# Shaping a nanobody against a SnoaL-like protein

The starting design is a 112-residue nanobody that sits mainly on surface loops of its target, a SnoaL-like polyketide cyclase family protein from Mycobacteriales. All structures and binding effects here are computed, not measured.

Target sequence: MSSTTAHLANYPARYFAAWNQRDIDVALAVIADDIEWIDPSLPEPLTDRAGAKWFFESAWAAFPDIVFEPVGQPLVDERLGRVAHEWVMRGNYTGSGFPPGVEPTGNRFELGGCDVWNVDASGRAVRVRAFYDAGDFVRQLGLA

Starting nanobody: EVQLVESGGGLVQAGGSLRLSCVASGIGSSTDHMAWYRQPPGNERDWVATIFIDYFYYADSVKGRFTVSRDNAKNTLYLQMNSLEPEDTATYYCWDFLKDIWGQGTLVTVSS

This is the structural model for those sequences.
């Protein structure tokens, strides 16, 4: 495995660990300052660290026990400097603050998806694209 | 930069109806991530309703009386308020909670 391929292949584990540790400093260390973050639960991309910080913290506030579990091995596209990884996201909707005003339902959720990251030479994502069924997520949360 | 302008407030008798508007403008503006809050005189802001994508949520105190709708062509969010009570007297604000932008508010006074 080339050092570039190893660099990309190791990124998803760092990203999942950042989410699973719920430590904002660890999380911001895996994303670039001018991140482009595209997520089905967002109507438009996040474009900076302040937006990314908000997204991490809002998710942790609503889902204090959220965890991402990788499925299989990462899929590396060395030529384009990107890596993809399937995951299962699990947690309980027991926290509040998102959506604003809405009482948490206490519902457990379990949802499969995939992220694709473009990773720079310093090991930070310059682009995150998440793919999952947002409608199913909202239904599992008891919000639809 | 996103800007929000509320309108439609005024004086109305108890049992009456009023429709508030929130016009969103500027690059990146949207009605997909909005909330209505109200601030009664001398009190903190209270949650009224939240709109997220195609989902609508209401505070218990307004369920069945208030309805949120929107007109995407006009980039406008509406709050239809029916069966108004004096306790609904407040300045009503719309909030773009992803951009953290608030409107200036519109005053609703419900007389007994």
């Amino acid at each position: 495995m080339s050092s570039t391929t190893a660099h990309l292949a190791n990124y998803p584990a760092r990203y999942f660990a950042a989410w699973n540790q719920r430590d904002i400093d660890v999380a911001l260390a895996v994303i670039a300052d001018d991140i482009e973050w595209i997520d089905p639960s967002l109507p438009e991309p996040l474009t900076d660290r302040a937006g990314a910080k908000w997204f991490f913290e809002s998710a942790w506030a609503a889902f204090p026990d959220i965890v991402f579990e990788p499925v299989g091995q990462p899929l590396v596209d060395e030529r384009l400097g990107r890596v993809a990884h399937e995951w299962v996201m699990r947690g309980n909707y027991t926290g509040s603050g998102f959506p604003p005003g809405v009482e948490p339902t206490g519902n457990r959720f379990e949802l499969g998806g995939c992220d694709v990251w473009n990773v720079d030479a310093s090991g930070r994502a310059v682009r995150v694209r998440a793919f999952y069924d947002a409608g199913d997520f909202v239904r599992q949360l008891g919000l639809a | 930069e996103v800007q929000l302008v509320e309108s439609g407030g005024g004086l109305v008798q108890a049992g009456g109806s009023l429709r508030l508007s929130c016009v969103a403008s500027g690059i990146g503006s949207s009605t997909d991530h909005m909330a209505w809050y109200r601030q009664p005189p001398g009190n903190e802001r209270d949650w009224v309703a939240t709109i997220f994508i195609d989902y609508f949520y209401y505070a218990d105190s307004v369920k069945g009386r208030f309805t949120v709708s929107r007109d995407n062509a006009k980039n406008t969010l509406y709050l239809q308020m029916n069966s108004l009570e004096p306790e609904d007297t407040a300045t009503y604000y719309c909030w773009d909670f992803l951009k953290d932008i608030w409107g200036q508010g519109t005053l609703v006074t419900v007389s007994s």

Numbering runs sequentially along each chain, with no antibody scheme. The binder's Trp47 (framework), Thr50 (CDR2), Trp95 and Phe97 (CDR3) gather around target Pro100. Binder Tyr55 and Tyr57 reach toward the target's C-terminal end, while binder His33 and Leu98 meet target Pro43. Binder Lys99 forms a salt bridge with target Glu44.

Each replacement is made in the best design so far and compared with it.

## Design 1: Thr50Tyr

Problem: Binder Thr50 hydrogen-bonds to the backbone of target Pro100. How would you characterise the impact of Thr50Tyr on the bound state?

Solution: The bound state is predicted to be greatly destabilised, and no reliable pose emerges. Tyrosine keeps a hydroxyl but holds it much farther out, on a ring that probably cannot fit here.

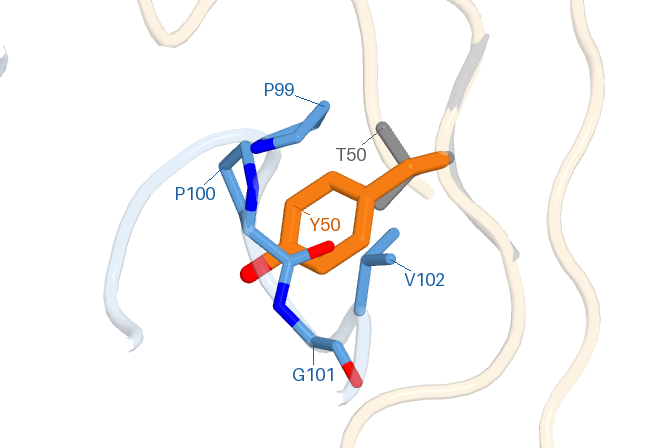
Thr50Tyr overlaid on the earlier pose by target Pro99 to Val102, with the old side chain gray, the new one orange and target residues blue. These views use one predicted model apiece and draw its polar contacts as dashes; only those that persist from model to model count as bonds in the text.

## Design 2: Thr50Ile

Problem: Does Thr50Ile, at the same contact with target Pro100, cost us anything in binding?

Solution: Yes, much of the predicted binding is lost, and the placement becomes uncertain. Isoleucine is branched like threonine, but it is larger and its side chain cannot hydrogen-bond. Either difference could matter.

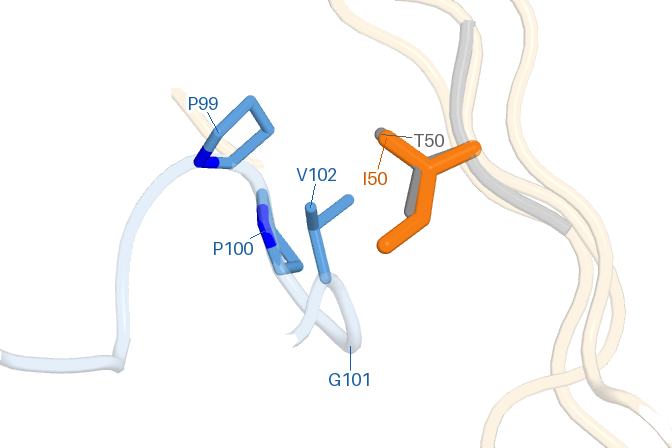
Thr50Ile overlaid on the earlier pose by target Pro99 to Val102.

## Design 3: Phe97Val

Problem: Binder Phe97 rests against target Phe98 and Pro100. Does Phe97Val make the association less stable?

Solution: Yes, the modelled association is far less stable, with no dependable pose. Valine branches right beside the backbone, a shape that may sit badly in this part of CDR3.

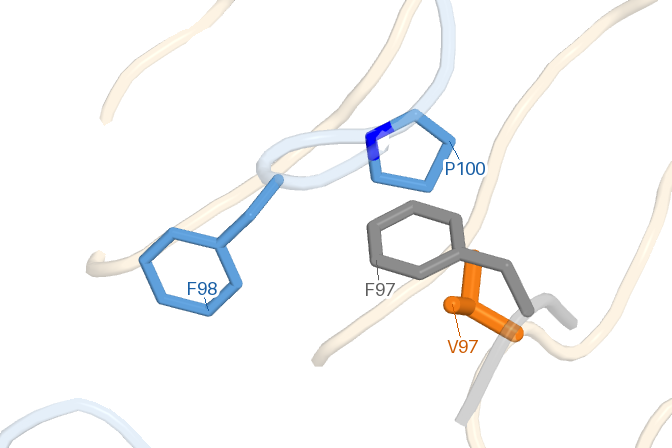
Phe97Val with target Phe98 and Pro100.

## Design 4: His33Phe

Problem: Binder His33, in CDR1, touches target Pro43. What does His33Phe do to the bound state?

Solution: It is predicted to be destabilised, and the binder cannot be placed with confidence. The larger ring may crowd this spot, though there are no contacts to confirm that.

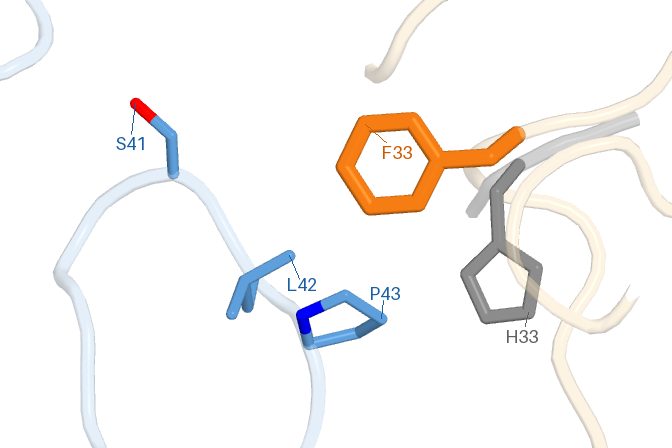
His33Phe with target Ser41, Leu42 and Pro43.

## Design 5: Phe52Pro

Problem: Binder Phe52, in CDR2, lies against target Phe98. Does Phe52Pro cost us any binding?

Solution: Yes, predicted binding falls and the pose is unresolved. Proline removes the aromatic surface and restricts the backbone, possibly reshaping CDR2.

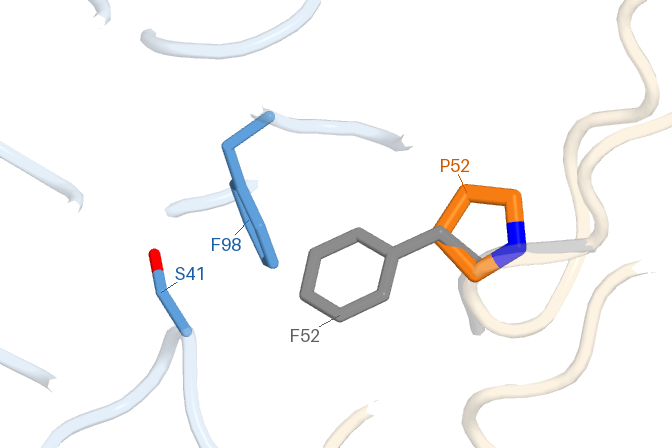
Phe52Pro overlaid on the earlier pose by target Ser41 and Phe98.

## Design 6: Thr50Met

Problem: Binder Thr50 still bonds to the backbone of target Pro100. Does Thr50Met make the association less stable?

Solution: Yes, it is predicted to be much less stable, again without a trustworthy pose. Even a flexible side chain fares poorly, suggesting that this position needs something small with a hydroxyl near the backbone.

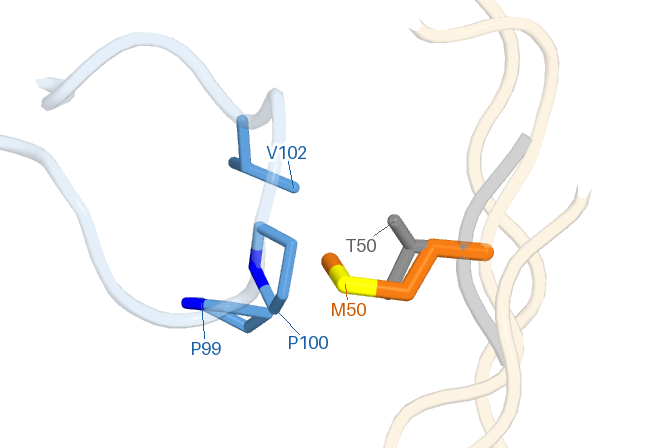
Thr50Met overlaid on the earlier pose by target Pro99, Pro100 and Val102.

## Design 7: Tyr55His

Problem: Binder Tyr55 contacts target Val138 and Ala144. How would you characterise the impact of Tyr55His?

Solution: The computed bound state is about as stable as before. His55 keeps only the contact with target Ala144. Binder Phe52 gains target Pro99, while binder Trp47 loses target Val102. Position 55 seems to tolerate a smaller ring, but the starting design remains the best so far.

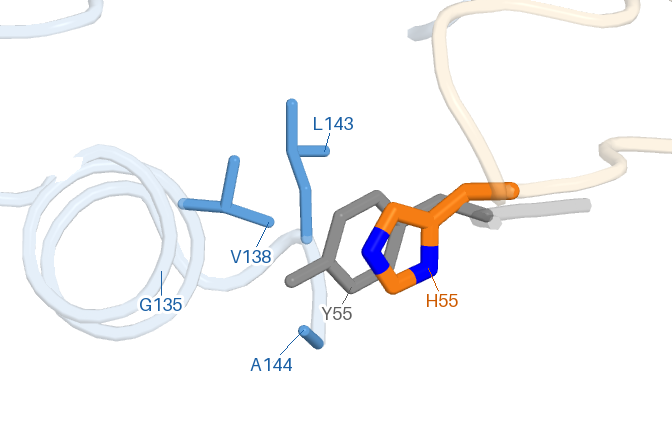
Tyr55His with target Gly135, Val138, Leu143 and Ala144.

## Design 8: Phe97Ile

Problem: Does Phe97Ile, replacing the binder ring that meets target Phe98 and Pro100, cost us anything?

Solution: Yes, the predicted loss of binding is large, and no convincing pose is found. Isoleucine shares valine's branch point, which strengthens the suspicion that this shape is unwelcome.

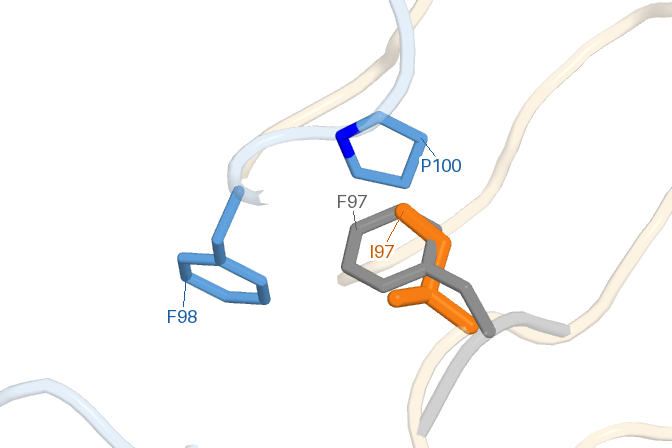
Phe97Ile overlaid on the earlier pose by target Phe98 and Pro100.

## Design 9: Leu98Val

Problem: Binder Leu98, in CDR3, touches target Pro43 and Trp54. Does Leu98Val make the association less stable?

Solution: No, the modelled association becomes more stable. Val98 keeps target Trp54 and trades Pro43 for Leu42. The shorter side chain may settle more neatly into this nonpolar patch. This becomes the best design so far, and Val98 is carried forward.

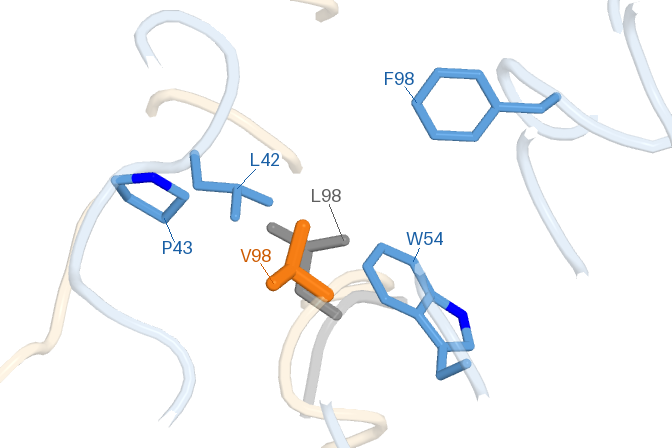
Leu98Val with target Leu42, Pro43, Trp54 and Phe98.

## Design 10: Phe97Gln

Problem: Binder Phe97 still leans on target Phe98 and Pro100. How does Phe97Gln affect the bound state?

Solution: It is predicted to be destabilised, so Phe97 stays. Gln97 touches target Trp54 and Pro100, hydrogen-bonds to the backbone of target Gly97, and bonds through its own backbone to that tryptophan. Binder Thr50 also packs against target Pro100. However, target Phe98 is lost from position 97, and binder Asp32 comes near the like-charged target Glu44. That repulsion, and a polar group in nonpolar surroundings, may outweigh the new bonds.

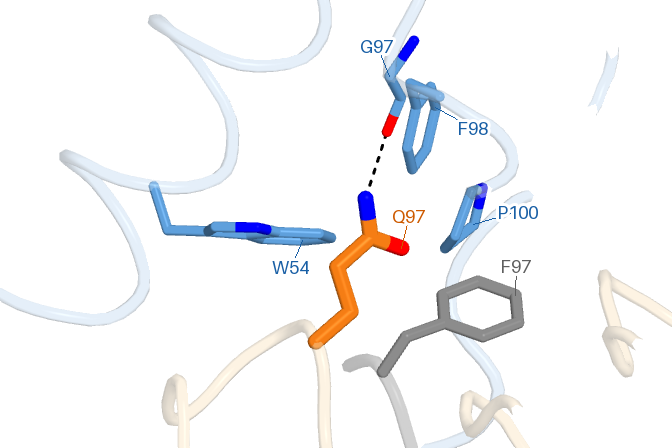
Phe97Gln with target Trp54, Gly97, Phe98 and Pro100.

## Design 11: Phe52Trp

Problem: Binder Phe52 now touches target Phe98, Pro99, Val138 and Leu143. Does Phe52Trp cost us any binding?

Solution: No, it gains predicted binding. Trp52 gives up target Leu143, keeps the other contacts, and reaches target Ser41, hydrogen-bonding to its backbone. Tryptophan offers a broad ring and an NH donor, which probably suits a nonpolar site edged by exposed backbone. Trp52 joins Val98 in the best design so far.

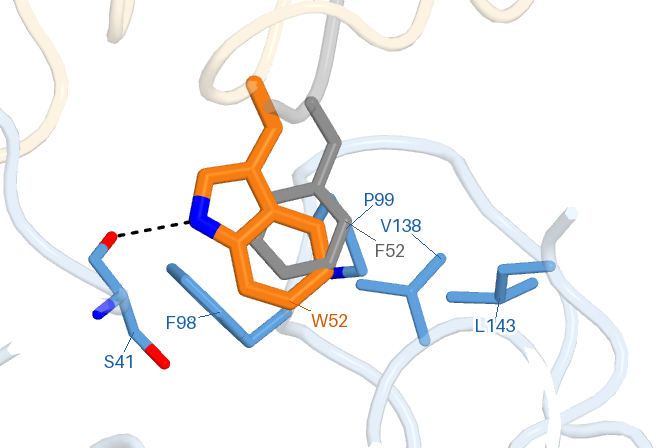
Phe52Trp with target Ser41, Phe98, Pro99, Val138 and Leu143.

## Design 12: Asp32Asn

Problem: Binder Asp32, in CDR1, sits against target Pro43. Does Asp32Asn make the association less stable?

Solution: No, it is predicted to become more stable. Asn32 keeps target Pro43 and now touches and hydrogen-bonds to target Glu44. Binder Ser30 also bonds to that glutamate, and binder Phe97 gains target Trp54. Exchanging a negative charge for a similarly sized donor likely turns repulsion into attraction. Asn32 is carried forward too.

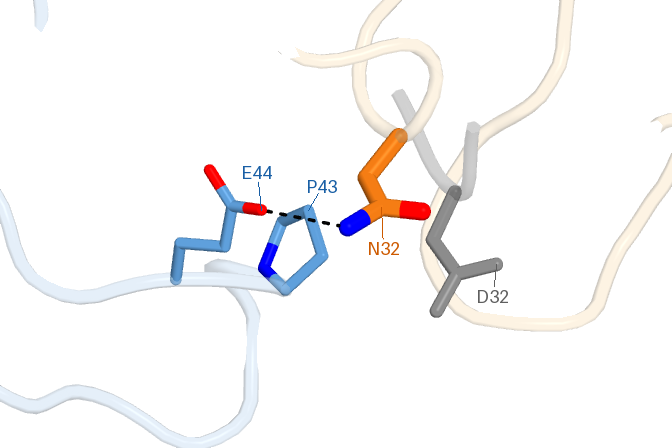
Asp32Asn with target Pro43 and Glu44.

## Design 13: Trp52Phe

Problem: Binder Trp52 bonds to the backbone of target Ser41 and contacts target Phe98, Pro99 and Val138. What is the impact of Trp52Phe on the bound state?

Solution: The modelled bound state is destabilised. Phe52 retains only target Phe98, and binder Asn32 loses its bond to target Glu44. New contacts from binder Ile53 to target Pro43 and binder Tyr57 to target Pro99 apparently do not compensate. The reversal supports the value of tryptophan, which stays.

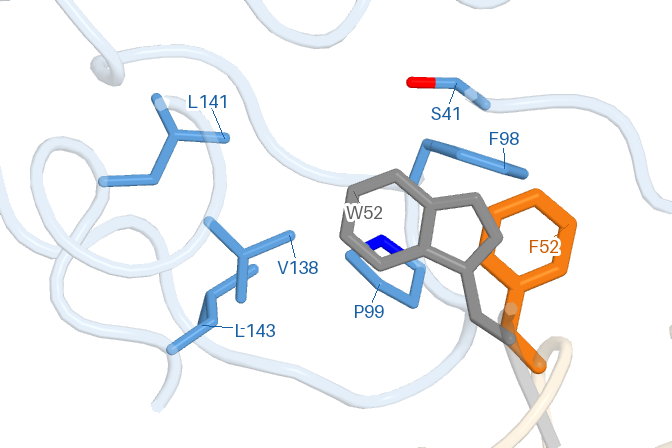
Trp52Phe with target Ser41, Phe98, Pro99, Val138, Leu141 and Leu143.

## Design 14: Phe97Pro

Problem: Binder Phe97 now contacts target Trp54, Phe98 and Pro100, and its backbone hydrogen-bonds to the tryptophan. Does Phe97Pro cost us anything?

Solution: No cost is predicted; binding roughly holds. Pro97 keeps the backbone bond and target Pro100. Binder His33 picks up target Trp54 and Phe98, perhaps covering for the missing ring, and binder Ser30 packs against target Glu44. An aromatic residue thus seems dispensable in this setting, though Phe97 is retained.

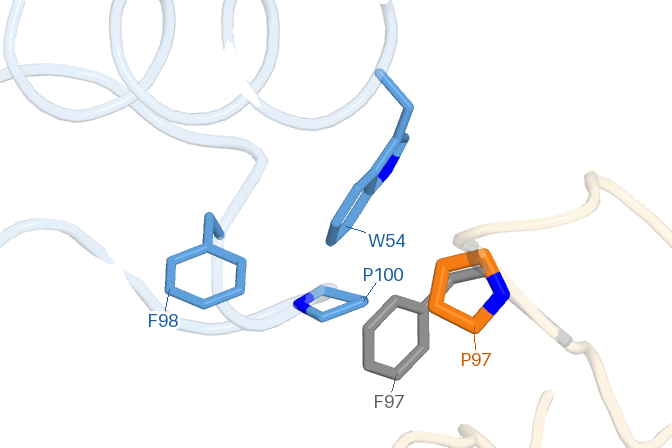
Phe97Pro with target Trp54, Phe98 and Pro100.

## Design 15: Tyr57Phe

Problem: Binder Tyr57 lies against target Val102 and Leu143 and hydrogen-bonds to the latter's backbone. Does Tyr57Phe make the association less stable?

Solution: No, predicted stability is about the same. Phe57 loses the bond, keeps both nonpolar contacts and adds target Pro99. The hydroxyl appears to contribute little overall. The best design so far is unchanged.

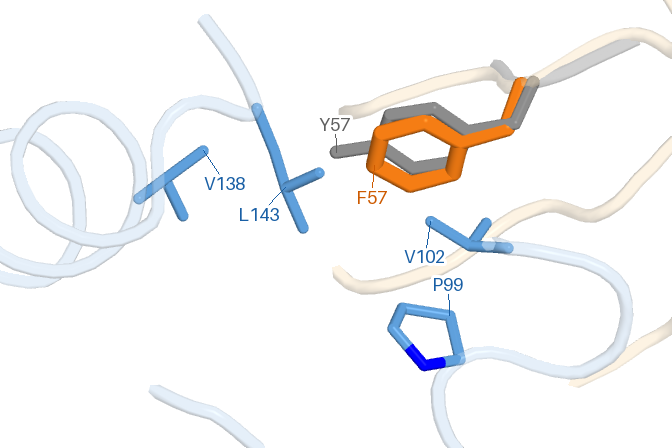
Tyr57Phe with target Pro99, Val102, Val138 and Leu143.

## Design 16: His33Leu

Problem: Binder His33 still touches target Pro43. How would you characterise the impact of His33Leu?

Solution: The computed bound state is essentially unaltered, and His33 stays. Leu33 keeps target Pro43, while binder Ile53 gains target Leu42 and Pro43. Moderate size may matter more here than polarity, although phenylalanine was tried in an earlier setting.

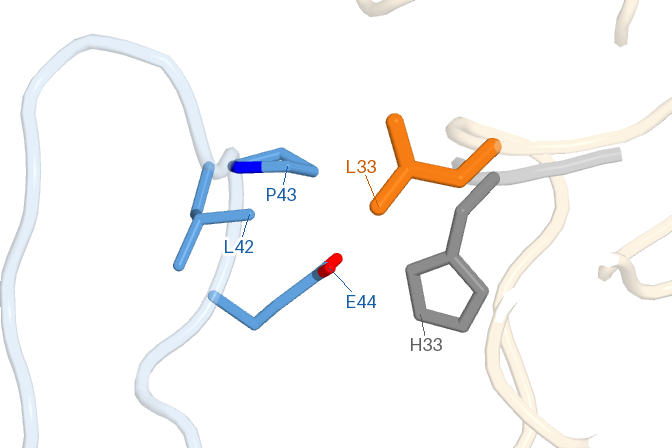
His33Leu with target Leu42, Pro43 and Glu44.

## Design 17: Tyr57Leu

Problem: Does Tyr57Leu, replacing the binder ring beside target Val102 and Leu143, cost us any binding?

Solution: Yes, predicted binding drops sharply, so Tyr57 stays. Leu57 lacks the hydrogen bond and touches target Pro99, Val102 and Leu143, just as phenylalanine does, so these contacts do not explain the drop. Elsewhere, binder Trp52 gains packing with target Ser41, but binder Trp47 loses packing with target Pro100 and binder Phe97 loses target Phe98. A flat ring at 57 may help seat the whole target loop.

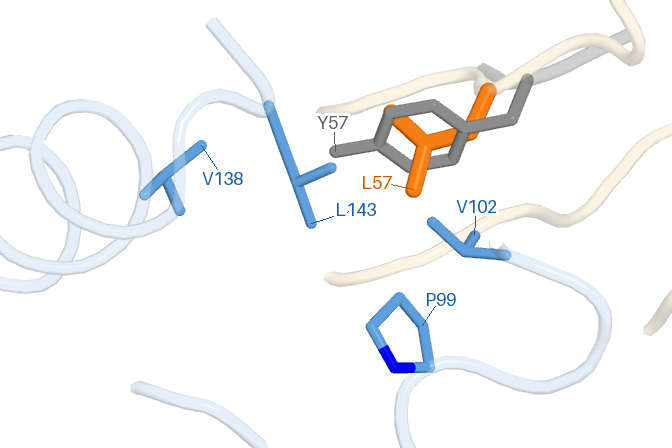
Tyr57Leu with target Pro99, Val102, Val138 and Leu143.

## The final design

The best overall is design 12, combining Asp32Asn, Phe52Trp and Leu98Val. It has a confidently modelled interface and is predicted to bind far better than the start.

Final nanobody: EVQLVESGGGLVQAGGSLRLSCVASGIGSSTNHMAWYRQPPGNERDWVATIWIDYFYYADSVKGRFTVSRDNAKNTLYLQMNSLEPEDTATYYCWDFVKDIWGQGTLVTVSS

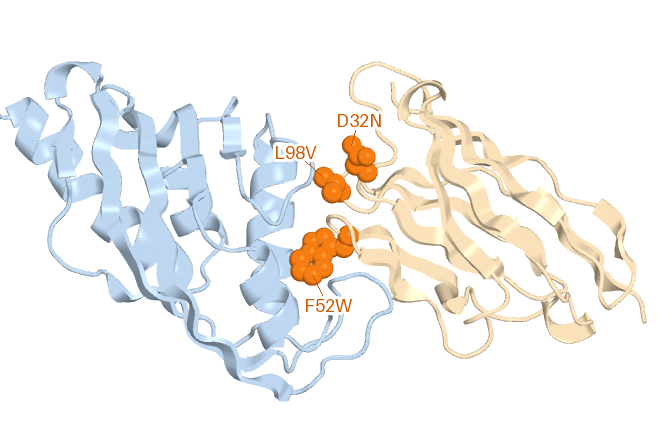
The final complex, with the target pale blue, the binder pale orange and side chains that differ from the start as orange spheres.

## What this target wants

Around the target loop from Phe98 to Val102, the predictions favour small, hydroxyl-bearing Thr50 on the binder and an aromatic ring at 57, either tyrosine or phenylalanine. Binder Trp47 and Trp95 also contact this loop but are untested. Binder position 97 accepts phenylalanine or, in the improved design, proline.

Toward target Ser41 to Glu44, they favour tryptophan at binder 52, which links that backbone to the nonpolar patch, and a neutral donor such as asparagine at 32. Compact valine suits binder 98 beside target Trp54. Histidine or leucine serves at binder 33, and tyrosine or histidine at 55.

In the binder, the predictions argue against larger residues at 50, phenylalanine at 33, proline at 52, leucine at 57, and valine, isoleucine or glutamine at 97. They also discourage a negative charge facing target Glu44.